The target is a bacterial ferredoxin.

Target sequence: MKEKIPVIDFAKCTTCGKCVDICPEKAIHRAQNDSCARCIKYCISLTIPCKPDILHFDYENCTSCGDCLSVCPEKAIHWYAIPVEKK

Starting binder: SSDDDEVDEELLLIIEEVLEAFEEAGGSEEAEEIIESQAVEAQEITKENPDNEIVAAVANILQNLKHSGNDEKRAEKAIKLLKRIRESIEDN

All structures and outcomes here are computed, so they are predictions of binding rather than measurements.

## Variant 1

What does E53P + S88K do to the starting binder?

Prediction: The calculation has no clear preference, so the starting design remains the incumbent, the best so far. In binder helix 3, proline rests against target Y80 as glutamate did. In helix 4, K88 gives up serine's contact with target P83 and only grazes Y80.

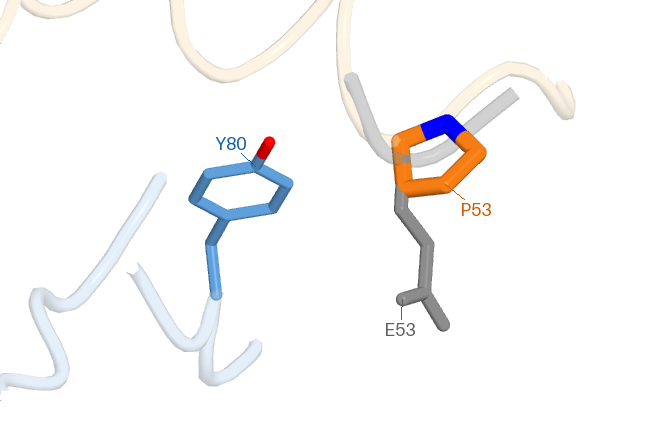
E53P beside target Y80, with the old side chain gray, the new one orange and target residues blue. Only one of the repeated predictions is pictured each time, with dashes for its possible hydrogen bonds; only those that persist from model to model count as bonds in the text.

## Variant 2

How does Q63E + K77R + E87R compare?

Prediction: Computed stability is essentially unchanged, and the incumbent stays. On the binder, E63 adds contact with target H56, R77 preserves lysine's salt bridge to target E3, and R87 forms one with target E85. The added charge pair brings no evident net gain.

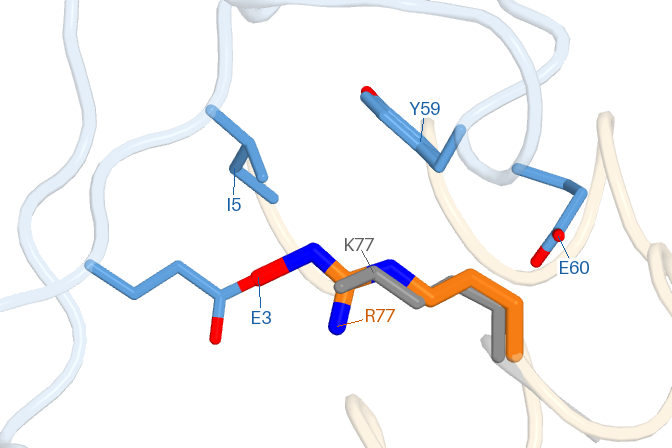
K77R with target E3, I5, Y59 and E60.

## Variant 3

What follows from R84M + S88K in helix 4?

Prediction: The pair is neutral in the calculation and is not kept. Binder R84 hydrogen-bonds to the backbone of target P83 and pairs with target E85. Methionine loses both interactions but still touches target I82, while binder K88 lies against P83. Arginine's polar contacts seem dispensable here, unless the lysine compensates.

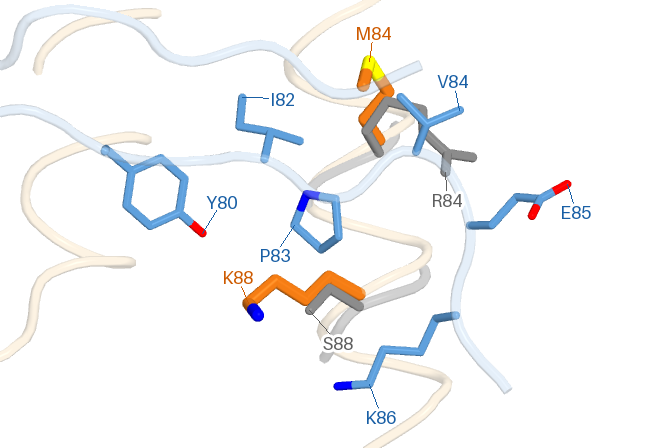
R84M + S88K near target Y80, I82, P83 and E85.

## Variant 4

What is the effect of I54D + N64S + K77L?

Prediction: The set is predicted to stabilize the complex and becomes the incumbent. In binder helix 3, D54 hydrogen-bonds to target Y80, which isoleucine only brushed, and S64 turns a simple contact with target F57 into a backbone hydrogen bond. In helix 4, L77 trades the salt bridge to target E3 for contact with target M1, staying against Y59 and E60. Short polar side chains may suit the first two sites, but no substitution can be credited alone.

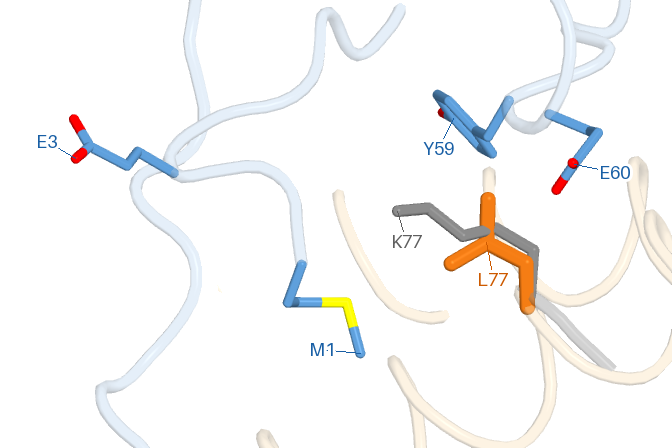
K77L among target M1, E3, Y59 and E60.

## Variant 5

How does the new incumbent respond to L77R + I85L + E87D?

Prediction: The calculation disfavors this variant, and it is dropped. Binder R77 restores the bridge to target E3 but leaves M1. Binder L85 keeps target Y80 and loses P83, while the shorter D87 makes no lasting contact. The bridge from binder R84 to target E85 also disappears, so the cost may be shared.

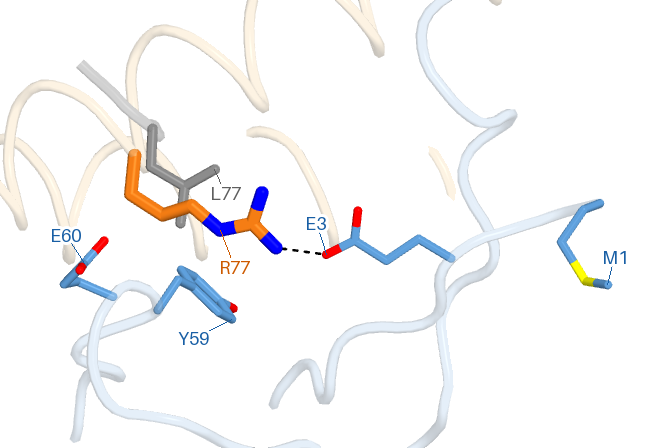
L77R with target M1, E3, Y59 and E60.

## Variant 6

What happens with L81K + E87K in helix 4?

Prediction: These substitutions are predicted to destabilize the complex and are discarded. Binder L81 lies against target Y59 and I82. Lysine keeps both, adding target I5 and a salt bridge to E3, while binder K87 has no stable partner. Placing a charge among hydrophobic side chains may cost more than the bridge repays.

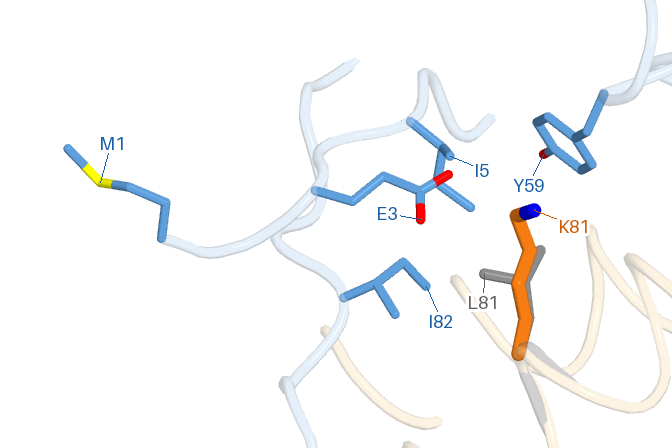
L81K among target M1, E3, I5, Y59 and I82.

## Variant 7

Where does N60E + K73H + R84H leave the design?

Prediction: It is strongly disfavored by the calculation, so the incumbent stands. Binder N60, in helix 3, sits against target V7, I8 and F10 and hydrogen-bonds to the I8 backbone. Glutamate loses that bond and brings a charge into hydrophobic surroundings, a plausible cause. Binder H73 still touches target E60, but H84 forfeits the bridge to target E85, which may contribute.

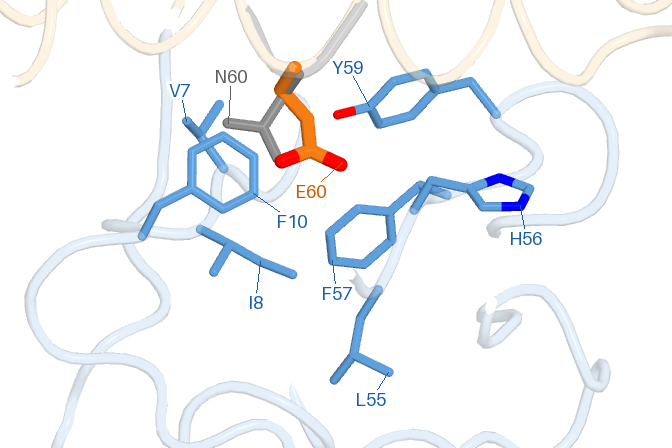
N60E near target V7, I8, F10, F57 and Y59.

## Variant 8

Does E36D + L77Q alter the picture?

Prediction: Modelled stability is about level, and neither substitution is kept. In binder helix 2, D36 remains a negative charge near target D34. Binder Q77 loses target M1 but retains Y59 and E60, suggesting that leucine is not essential here.

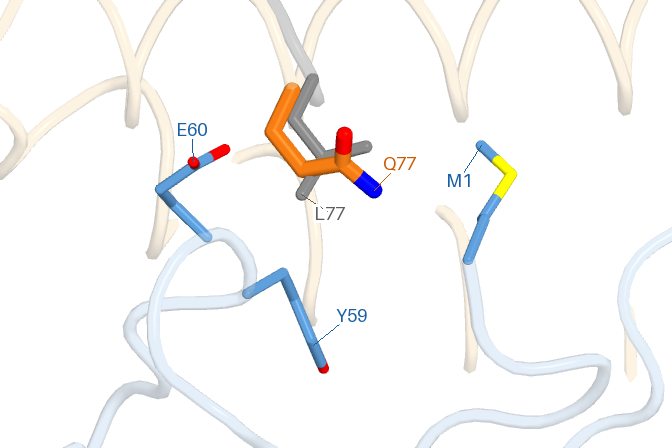
L77Q beside target M1, Y59 and E60.

## Variant 9

What comes of E53I + N60L + I61D in helix 3?

Prediction: A large destabilization is predicted, and the variant is set aside. Binder I53 adds contact with target V7. Binder L60 keeps asparagine's hydrophobic neighbors but cannot make its hydrogen bond to target I8, and D61 abandons isoleucine's contact with target I5. The binder also shifts position. Either loss, or both, could be responsible.

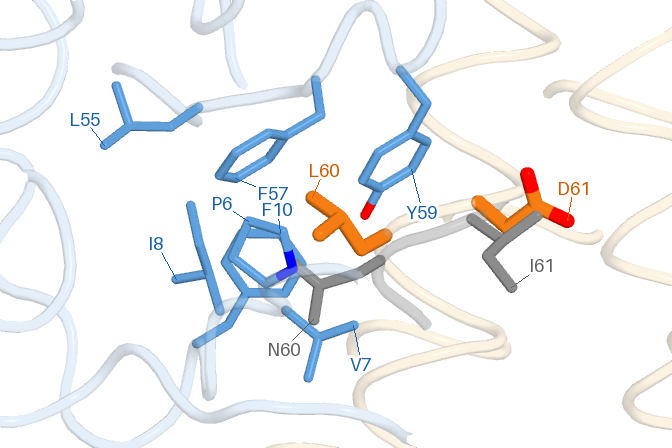
N60L + I61D near target V7, I8, F10, F57 and Y59.

## Variant 10

How does A57G + Q63F + D91Q fare?

Prediction: It is disfavored by the calculation and goes no further. In binder helix 3, G57 lacks the methyl group that met target Y80, and glycine generally weakens helices. Binder F63 reaches target F10 as well as I54, but Q91 loses a salt bridge to target K86. The new aromatic contact apparently fails to offset the losses.

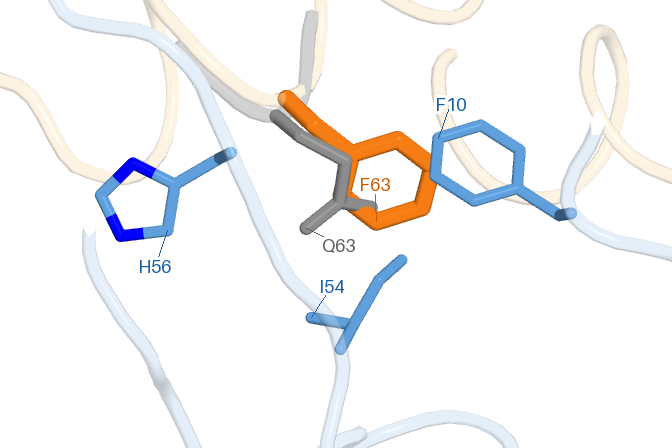
Q63F with target F10, I54 and H56.

## Variant 11

What does the calculation make of S37E + A57Y + N60I?

Prediction: It strongly disfavors them, and the incumbent holds. No reliable binding arrangement emerges, so new contacts cannot be read. Binder S37 only skimmed target R38. Likelier causes are tyrosine crowding the space alanine filled beside target Y80, and isoleucine's inability to make the hydrogen bond to target I8.

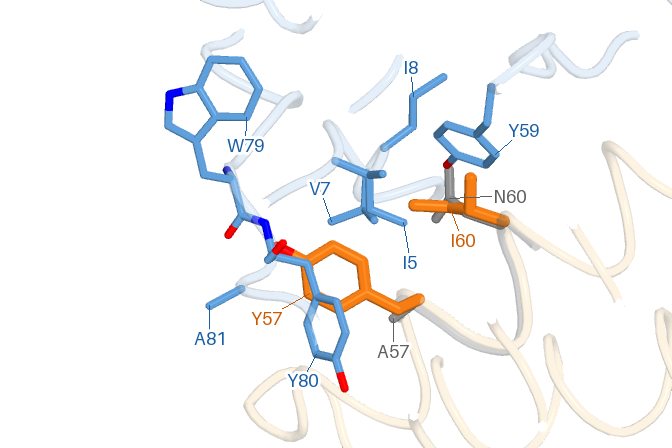
N60I + A57Y laid onto the incumbent's pose, near target V7, I8, Y59 and Y80.

## Variant 12

What results from pairing I85L + S88K in helix 4?

Prediction: The pair is favored by the calculation and becomes the incumbent. Binder L85 keeps target Y80 but releases P83, which binder K88 contacts as serine did. Elsewhere, binder Q43 gains a hydrogen bond to target N33, and binder L77 reaches target K2. Both substitutions appeared earlier in variants that brought no gain, so context seems to matter, and the local contacts do not explain the benefit.

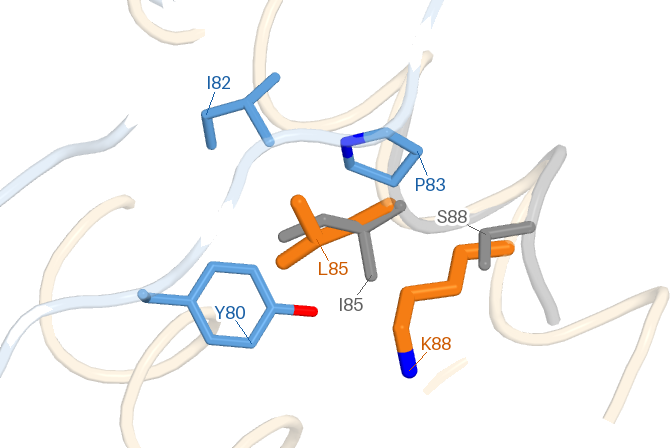
I85L + S88K beside target Y80, I82 and P83.

## Variant 13

How does E32R + H67N + K73R measure up?

Prediction: The computed outcome is a near tie, leaving the incumbent in place. Binder position 32 has no persistent contact either way. Binder N67, in helix 3, keeps target H56 but loses A31, while binder R73 gains a salt bridge to target E60. These changes may cancel, or each may matter little.

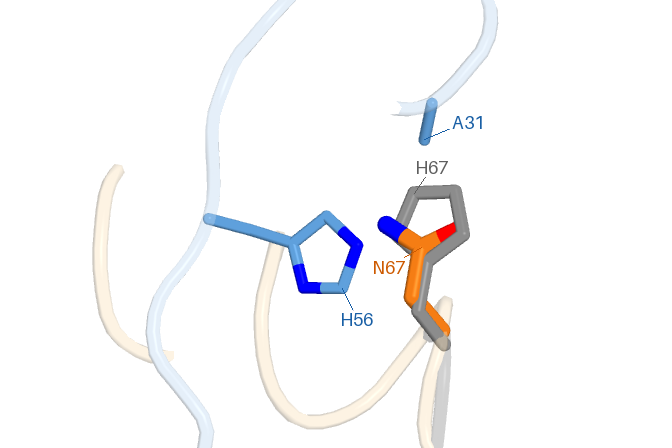
H67N beside target A31 and H56.

## Variant 14

What is the consequence of K47L + L85Q?

Prediction: The pair is predicted to destabilize the complex sharply and is rejected. In binder helix 2, L47 loses a faint contact with target S35, and nearby polar contacts rearrange. Binder Q85 stays against target Y80 and even hydrogen-bonds to it, while binder R84 loses its bridge to target E85. Position 85 may need a hydrophobic side chain, though the contacts hardly account for so large a drop.

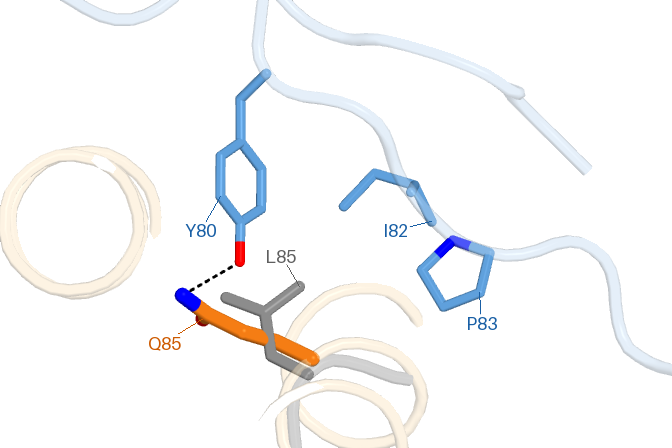
L85Q with target Y80, I82 and P83.

## Variant 15

What does V40I + K66F + R84D bring about?

Prediction: The complex is modelled as less stable, so the incumbent remains. Binder I40 adds contact with target R38, but F66 cannot form lysine's salt bridge to target D34. Binder D84 retains only target I82, losing M1, P83 and E85. Methionine was tolerated here, so a short acidic side chain near target E85 may be more troublesome than arginine's absence.

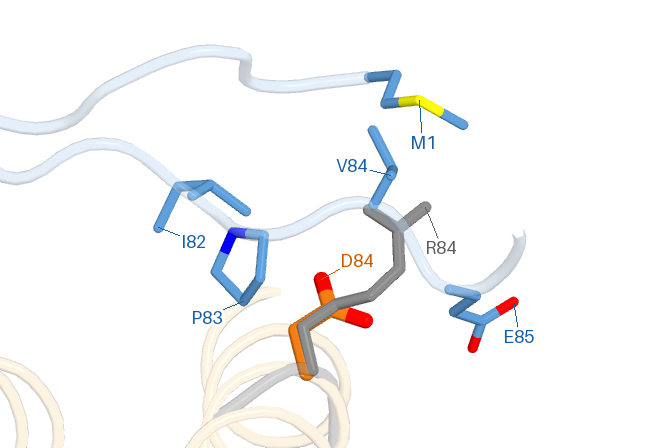
R84D near target M1, I82, P83 and E85.

## Variant 16

How does Q43L + L77I + L81I affect the complex?

Prediction: Destabilization is predicted, and the substitutions are not adopted. Binder L43 exchanges a hydrogen bond to target N33 for contact with target F10. Binder I77 loses target M1 and K2, and binder I81 gains target I5 as binder I61 loses it. The missing bond may matter, as may isoleucine's branching, which suits helices less well than leucine's.

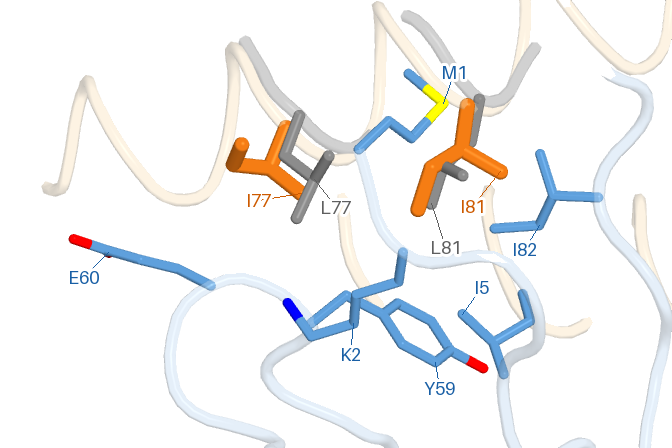
L81I + L77I among target M1, K2, I5, Y59, E60 and I82.

## The resulting design

The best design is variant 12, which carries I54D + N64S + K77L + I85L + S88K and is predicted to form a far more stable complex than the starting binder.

Final binder: SSDDDEVDEELLLIIEEVLEAFEEAGGSEEAEEIIESQAVEAQEITKENPDNEDVAAVANILQSLKHSGNDEKRAELAIKLLKRLREKIEDN

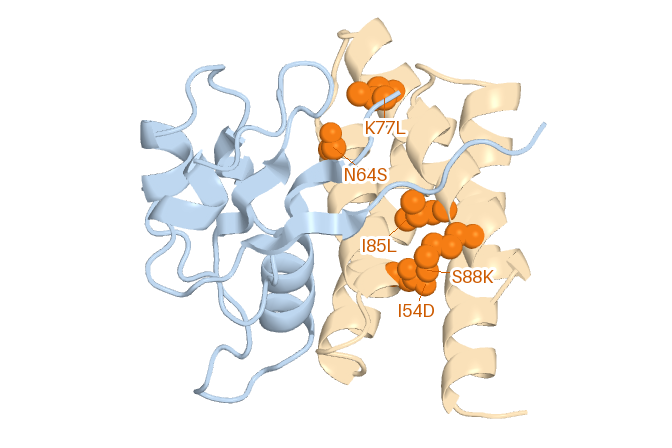
The final complex, with the target pale blue, the binder pale orange and side chains that differ from the start as orange spheres.

## What the target wants

The predictions favor an interface carried by binder helices 3 and 4, with support from helix 2. Since substitutions came in groups, the preferences at each position are inferences.

In helix 3, they favor N60, whose neutral amide bonds to the backbone of target I8. Every variant replacing it is strongly disfavored. Around it, they favor small A57 against target Y80, hydrophobic I61 against target I5, and short polar D54 and S64, bonding to target Y80 and the F57 backbone.

In helix 4, they favor leucine at 81, against target Y59 and I82, and at 85, against target Y80, together with K88 beside target P83. Position 77 accepts leucine or glutamine, and position 84 a long side chain such as arginine or methionine. At the edges, the favored design keeps binder Q43, K66 and D91, paired with target N33, D34 and K86.

The predictions argue against charges at binder positions 60, 61 and 81, glycine or a bulky ring at 57, an acid at 84 and a polar residue at 85. An added salt bridge or hydrophobic contact is no guarantee of better predicted binding.